The starting design was a 116-residue nanobody set against a ubiquitin-like domain-containing protein from Polyphaga. Residues are numbered sequentially along each chain, not by an antibody scheme.

Target sequence: MTDTFKVNIKIRRFDLNDKPEFEVKQIDINPNLDYNSLRQFLYSYFGLKEEDDKVIKIRNQNLILVPLTNLTEVNSSDNFFIIDIAKIQDTTRSTVNLQDAYLDAVRQKIKNMESRVAKVESLMPQIQLRRQAHMEETVQNMSTRVAFLNKRIDDLTPPQWKSKMPVTIS

Starting design: QVQLVESGGGLVQPGGRLRLSCAASGFDGKPYKMQWYRQSPGTERELVAAINIILGTIDYGDSVKGRFTISRDNAKTTVYLEMNSLKPEDTATYYCSAKLGEEEYWGRGTQVTVSS

A model of the two together, with the target as the first chain:
Amino acid sequence: MTDTFKVNIKIRRFDLNDKPEFEVKQIDINPNLDYNSLRQFLYSYFGLKEEDDKVIKIRNQNLILVPLTNLTEVNSSDNFFIIDIAKIQDTTRSTVNLQDAYLDAVRQKIKNMESRVAKVESLMPQIQLRRQAHMEETVQNMSTRVAFLNKRIDDLTPPQWKSKMPVTIS
Amino acid sequence: QVQLVESGGGLVQPGGRLRLSCAASGFDGKPYKMQWYRQSPGTERELVAAINIILGTIDYGDSVKGRFTISRDNAKTTVYLEMNSLKPEDTATYYCSAKLGEEEYWGRGTQVTVSS
Repeated sequence: MTDTFKVNIKIRRFDLNDKPEFEVKQIDINPNLDYNSLRQFLYSYFGLKEEDDKVIKIRNQNLILVPLTNLTEVNSSDNFFIIDIAKIQDTTRSTVNLQDAYLDAVRQKIKNMESRVAKVESLMPQIQLRRQAHMEETVQNMSTRVAFLNKRIDDLTPPQWKSKMPVTIS
Repeated sequence: QVQLVESGGGLVQPGGRLRLSCAASGFDGKPYKMQWYRQSPGTERELVAAINIILGTIDYGDSVKGRFTISRDNAKTTVYLEMNSLKPEDTATYYCSAKLGEEEYWGRGTQVTVSS
């Protein structure tokens, strides 16, 4: 049997009211709860359907957007979480989801750059020897190759997500 | 349309056991919580057991703790109340309820009578 712990939440239903007041509640959370079960609970608890144009935003006590799974942290330093529910057209387009996607994109770019640096380091002894031989060829090809690699690094940076917000896949 | 159908009630001797079932259908979404309440004539409705269908958390009323067990099926559309060591004071109409959003839905109830 897994023990549960209590989590304090403050709820605002922007989907129901233009100026909602906080509704304070306490919920029991199983710390082993996975993301899908937590999401299903929140949807049912708030009466939301998968096809609704509504988004759930969770912030910690410092008003920083956090993932849903932070609700399952037993020894969290946060005393409460703020849960805002809004219509997608009334919000900065899935602000929480865009931040999560943006962070994942940054992590992926860092990983890709680390991989590129590792390859360069393994080839470093020969770079000096080949530099002169490739000078003319490199000039012509550099912008194409650098743009291609930079596009791969930038795939998750914000040209299509310039609002700096993650996209929710549900 | 939403339906909660209780079954499994009946007459049983003290110390006996019964298993109640509550089948839920017609919900627009999945309820997050299902509960068993009971009511004897002349008394107020009393919480017997509650289960959060999604989180798996369970609460029992003080008078039934250790004797009754609430559970759910694999599809999570039916909840059960296993009643052991039944006493005459457990005689009541047992109601199933379910919560979805701010709505609470109720069944028609099933009678449980514990007597010699």

All structures and outcomes here were computed, and none has been checked by experiment.

The binder sat mainly on the target helix bearing F41 and S44. In CDR1, Y32 lay against target F41, S44 and Y45, and D28 formed a salt bridge with target K49. In CDR2, N52, I54 and L55 gathered around target F41, while T57 touched target T4. In CDR3, L100 rested on target S44, and E102 sat near the like-charged target E23. Binder K30, Y32 and G101 all hydrogen-bonded to S44 through backbone atoms. Each design was compared with the reference, the best one so far.

Design 1 combined I54F and G101S, and in a word the prediction was: better. I54 had touched target S37, Q40 and F41; F54 gave up S37 and reached S44. S101 kept the backbone bond to S44. An aromatic ring may suit the surface beside F41, though neither swap was tested alone. This became the reference.

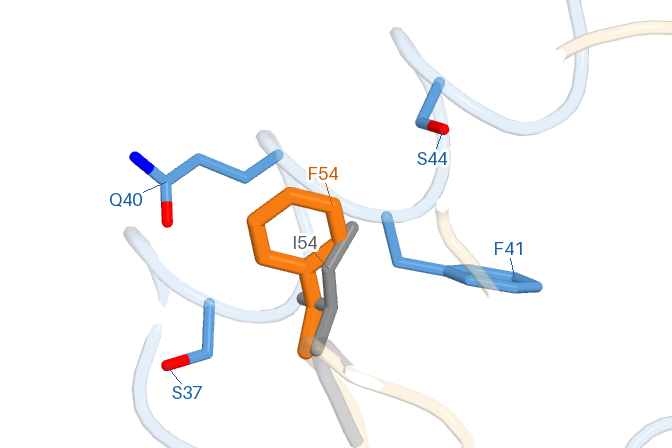
I54F beside target S37, Q40, F41 and S44, with the old side chain gray, the new one orange and target residues blue. Only one of the repeated predictions is pictured each time, with dashes for its possible hydrogen bonds; the text goes by what most predictions agree on, which may be fewer bonds.

Design 2 made F54I and T57L, and predicted binding went down sharply. F54 had lain on the target helix and T57 on target T4 and D28, but the variant could not be placed reliably. The starting design had accommodated I54, and the contacts did not explain the drop.

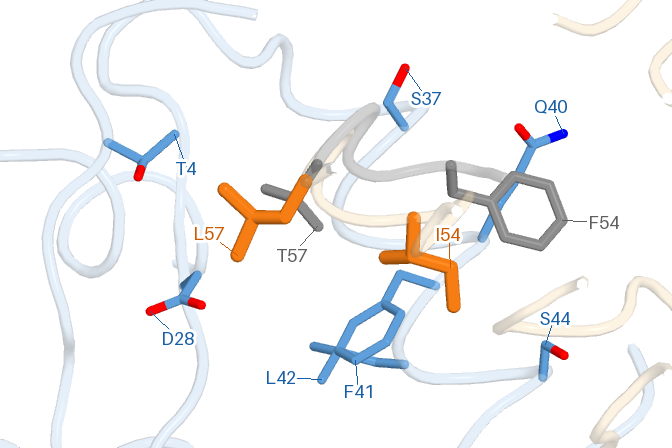
F54I and T57L laid onto the earlier pose, near target T4, D28, Q40, F41 and S44.

Design 3 carried D28N and L100M. Predicted affinity: reduced. Binder N28 still touched target K49 but, lacking a charge, lost the salt bridge. M100 only grazed target S44, where leucine had rested. Either loss could have mattered.

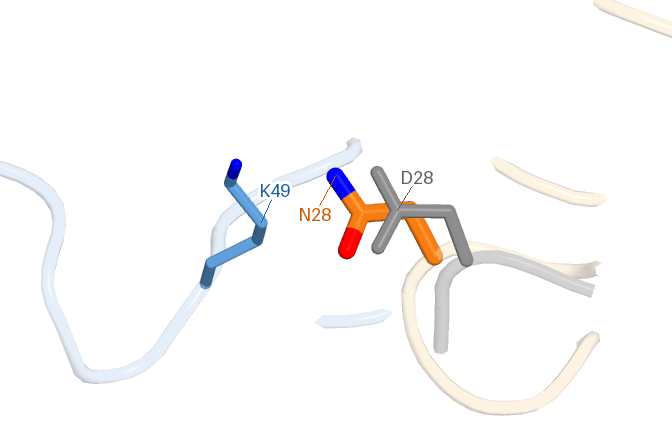
D28N beside target K49.

With Y32F and L55K applied in design 4, binding was expected to be greatly reduced, and no dependable pose emerged. The swaps removed the hydroxyl from the ring lying on target F41, S44 and Y45, and put a charge where L55 had met the nonpolar target L33 and F41. Their effects could not be separated.

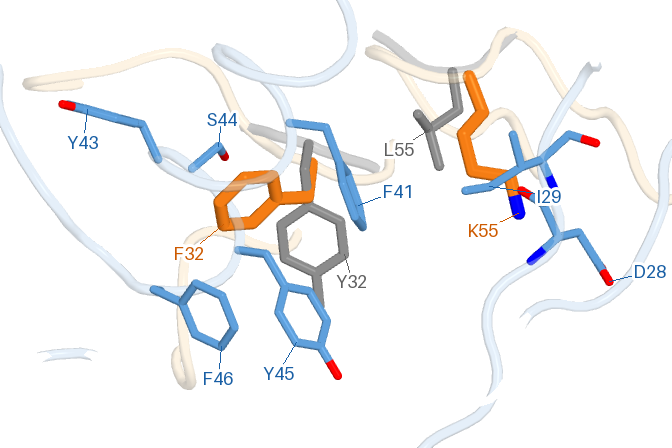
L55K and Y32F laid onto the earlier pose, near target D28, I29, F41, S44 and Y45.

Design 5 tried L55Q and T57L; binding rose, per the model. Q55 kept leucine's contacts with target L33 and F41, added I29, and hydrogen-bonded to the backbone of target D28 and N30, with a further bond from its own backbone to N30. L57 extended threonine's reach from target T4 and D28 to I29 and N30. A neutral amide can satisfy exposed backbone, and together the swaps seemed to secure this edge of the site. Both entered the reference.

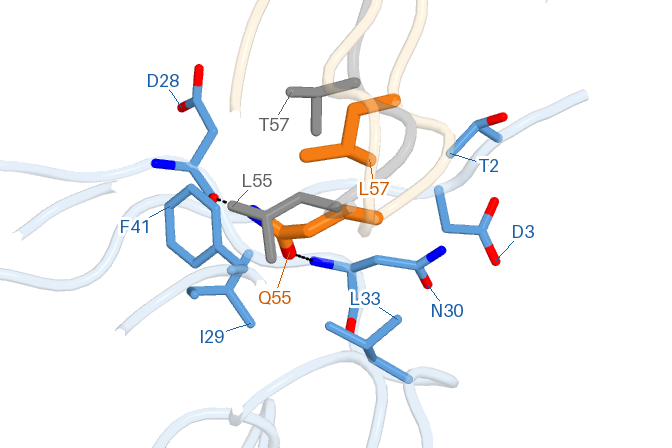
L55Q and T57L among target D28, I29, N30, L33 and F41.

Design 6, with F54I and S101G, was a predicted hit comparable to the reference. I54 traded target S44 for S37, and G101 kept the backbone bond to S44. With Q55 and L57 present, the swaps from design 1 were apparently dispensable as a pair. The reference retained F54 and S101.

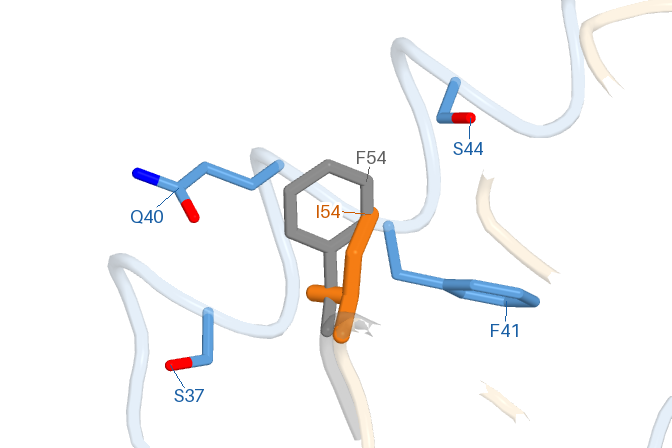
F54I beside target S37, Q40, F41 and S44.

Design 7 introduced K30L and N52Y, and the computed verdict was: better. Binder L30 made the same backbone bond to target S44 as lysine had. N52 had touched only target F41, whereas Y52 also lay against target D28 and hydrogen-bonded to it, although Q55 lost contact with target I29. A ring tipped with a hydroxyl suits neighboring aromatic and acidic residues, making Y52 the likelier, but unproven, contributor. Both swaps were carried into the new reference.

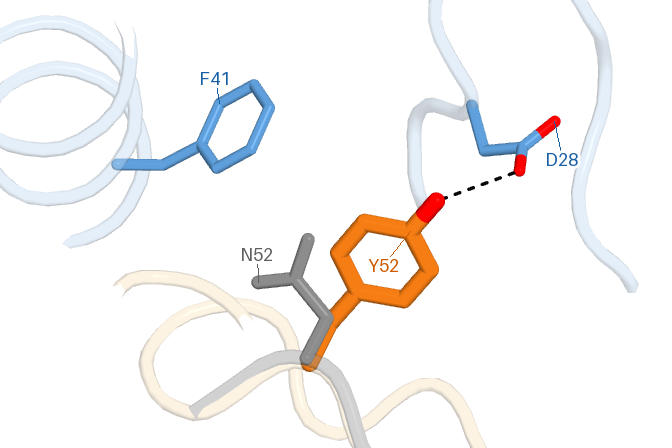
N52Y beside target D28 and F41.

Design 8 made F54I and L100Y, and modelled binding went down. I54 again exchanged target S44 for S37, while Y100 kept S44 and added target G47. The wider contact brought no overall gain. Design 6 had tolerated I54, which cast some suspicion on the bulky tyrosine, but the background differed.

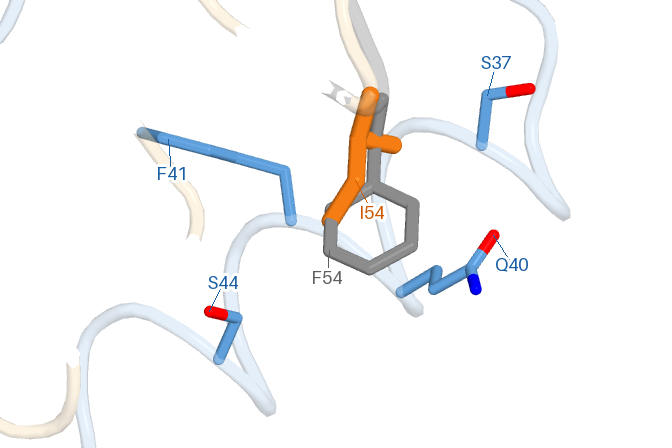
F54I beside target S37, Q40, F41 and S44.

Design 9 paired Y32V with L57M. Expected affinity: greatly reduced. The binder found no convincing placement. Valine is probably too short to cover target F41, S44 and Y45 as tyrosine did, and methionine replaced leucine's branched shape with a flexible chain beside target T4 and D28 to N30.

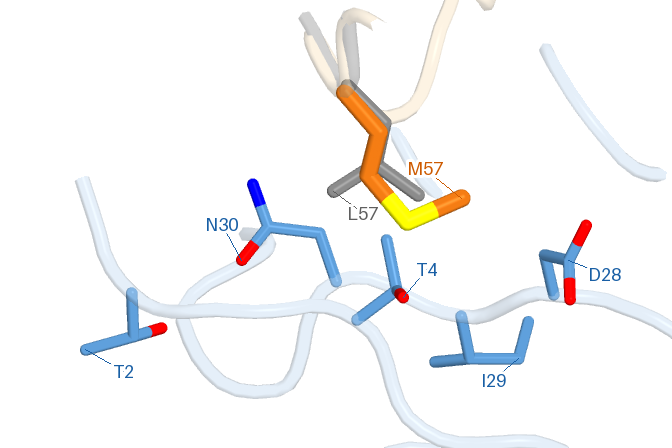
L57M laid onto the earlier pose, near target T2, T4, D28, I29 and N30.

With Q55E and L57P in design 10, predicted binding was much weaker, and the pose was uncertain. Glutamate cannot donate hydrogen bonds to the target backbone as glutamine can, and it would bring negative charge near target D28. Proline would shorten the side chain that had reached target I29 and N30, and constrain the binder's backbone.

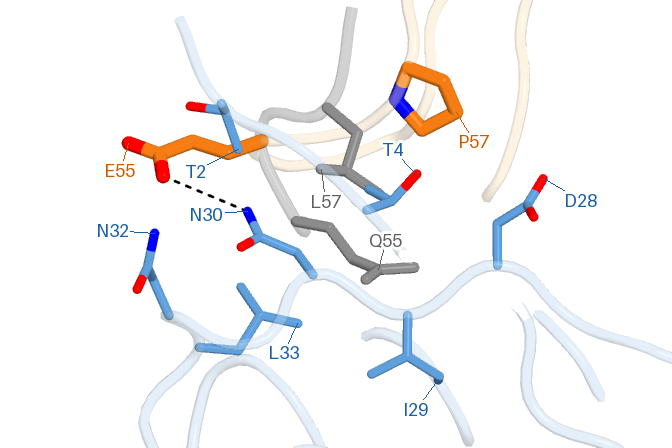
L57P and Q55E near target T4, D28, I29, N30 and L33.

Design 11 tried I53L and S101G; binding held steady, per the model. Neither residue at binder position 53 made lasting target contact, and the bond from 101 to target S44 survived, as it needs no side chain. Binder D28 came near the like-charged target E51 without evident net cost. The reference stayed.

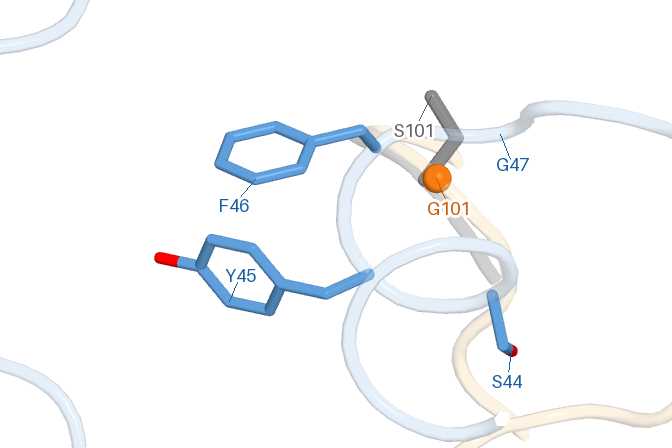
S101G beside target S44, Y45, F46 and G47.

Design 12, with D28A and Y52R, was a far weaker predicted hit than the reference and had no trustworthy pose. Alanine removed the binder's charge partner for target K49. Arginine might in principle pair with target D28, but it replaced the ring that had bridged that residue and F41.

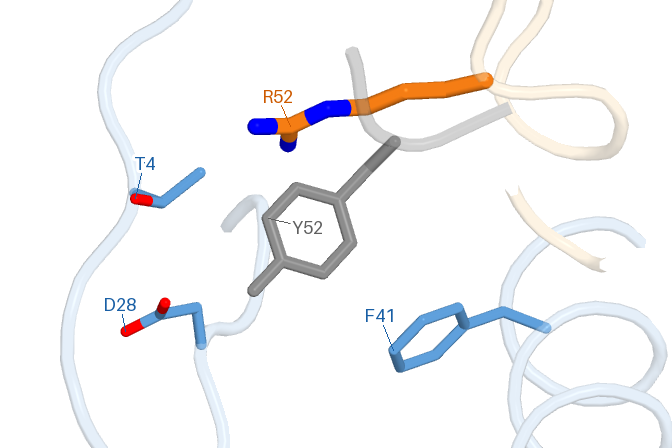
Y52R near target T4, D28 and F41.

Design 13 combined P31A and L57F, and the prediction, in brief, was: much worse. No pose could be assigned with confidence. Binder P31 had only brushed target S44, though its rigidity may have shaped CDR1. Phenylalanine may also have been too large for leucine's place against target T4 and D28 to N30.

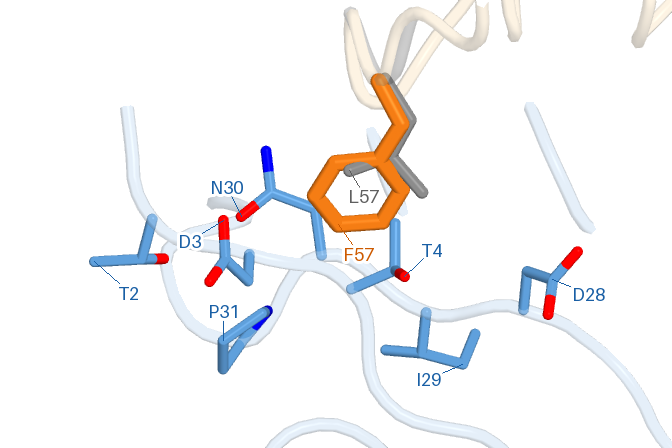
L57F laid onto the earlier pose, near target T4, D28, I29 and N30.

Design 14 made Y52D and F54L, and computed binding went down steeply. D52 held no lasting contact where tyrosine had met target D28 and F41; a short acid is a poor partner for either. L54 kept target Q40 and F41 but lost S44. Elsewhere, L57 left target I29 and binder D28 approached the acidic target E51.

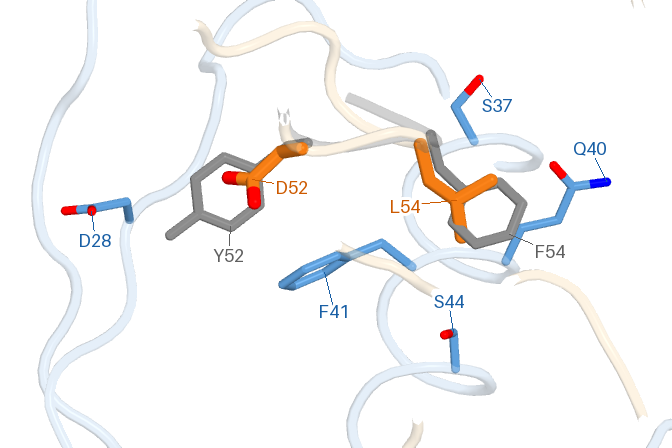
F54L and Y52D near target D28, S37, Q40, F41 and S44.

Design 15 carried Y32L and L57T. Modelled affinity: reduced. L32 still touched target F41, S44 and Y45 but lost the backbone bond to S44, and T57 retained only a faint contact with target T4. CDR2 seemed to shift: F54 gained a backbone bond to target N30 and Q55 reached target T4 and D28, while Y52 lost both target D28 and F41.

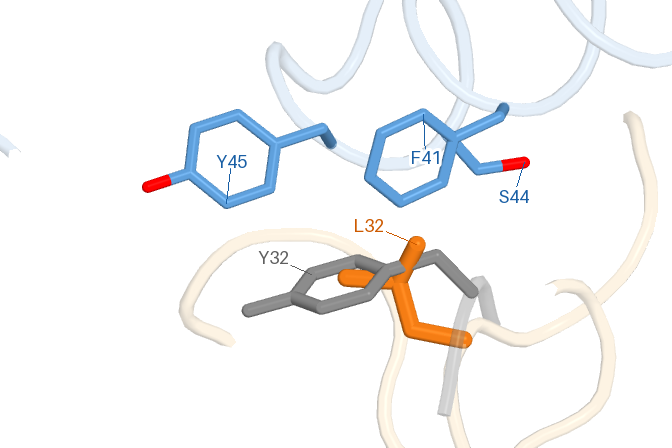
Y32L beside target F41, S44 and Y45.

With D28I and S101D in design 16, binding was expected to be severely reduced, and the binder had no reliable placement. Isoleucine could not form the salt bridge with target K49. Aspartate added a charge at the backbone link to target S44, near the already acidic binder E102. Either could have contributed.

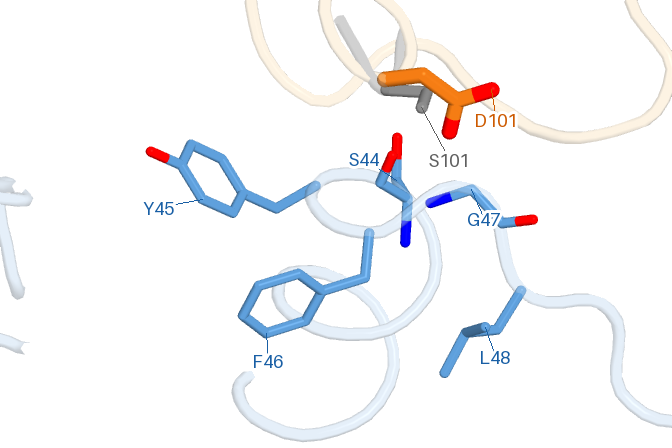
S101D laid onto the earlier pose, near target S44, Y45, F46, G47 and L48.

Design 17 tried Y32S and Y52N; binding dropped heavily, per the model, leaving no credible pose. Both tyrosines had lain on target F41, and small polar residues would cover far less of it. Earlier designs had held a pose with N52, which pointed toward S32 or the combination.

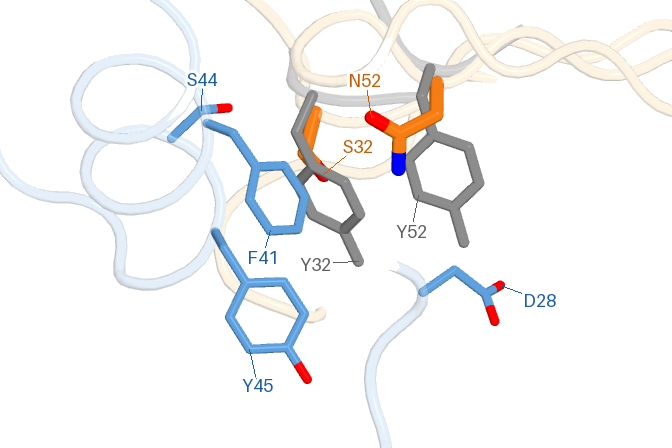
Y32S and Y52N laid onto the earlier pose, near target D28, F41, S44 and Y45.

Design 18, with L30R and L57F, was a much weaker predicted hit than the reference. Binder R30 preserved the backbone bond to target S44. F57 kept only target T4, losing D28, I29 and N30, and Y52 also came away from target D28. Together with design 13, this suggested that a ring at 57 fits poorly, though it was never tested alone.

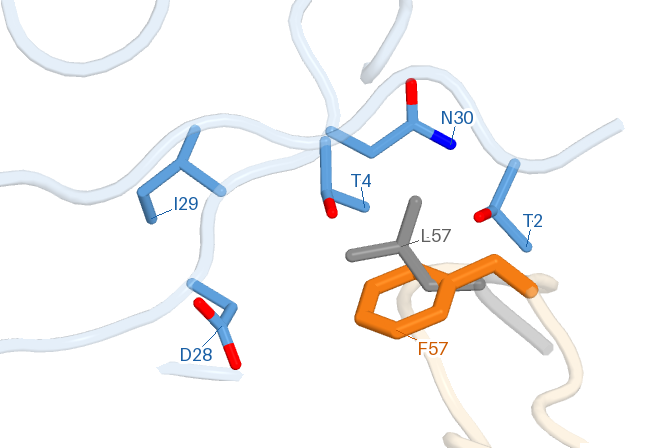
L57F beside target T2, T4, D28, I29 and N30.

The best overall was design 7, carrying K30L, N52Y, I54F, L55Q, T57L and G101S. It was predicted to bind far better than the start, with moderate confidence in the interface. Its E102 also formed a salt bridge with target K25 while remaining near target E23.

Final design: QVQLVESGGGLVQPGGRLRLSCAASGFDGLPYKMQWYRQSPGTERELVAAIYIFQGLIDYGDSVKGRFTISRDNAKTTVYLEMNSLKPEDTATYYCSAKLSEEEYWGRGTQVTVSS

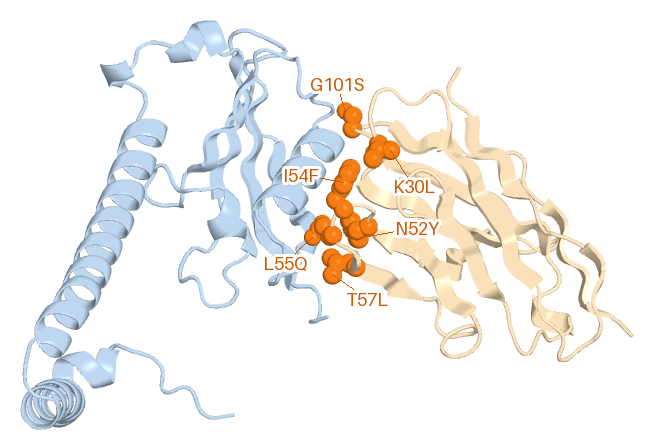
The whole final complex, with the target pale blue, the binder pale orange and side chains that differ from the start as orange spheres.

The predictions favored a binder that covers target F41 and S44 while holding the stretch from target D28 to N30. On the binder, that meant tyrosine at 32 against the helix, tyrosine at 52 spanning target F41 and D28, glutamine at 55 for the target backbone, and leucine at 57 beside it. They also favored an acid at 28 facing target K49 and leucine at 100. Position 54 accepted phenylalanine or, in some backgrounds, isoleucine. Positions 30 and 101 bonded through their backbones, and serine or glycine served at 101.

Because swaps came in pairs, the cautions remain inferences. The predictions argued against replacing Y32, removing the charge at binder 28, putting charges at 52, 55 or 101, and exchanging L57 for a ring or methionine.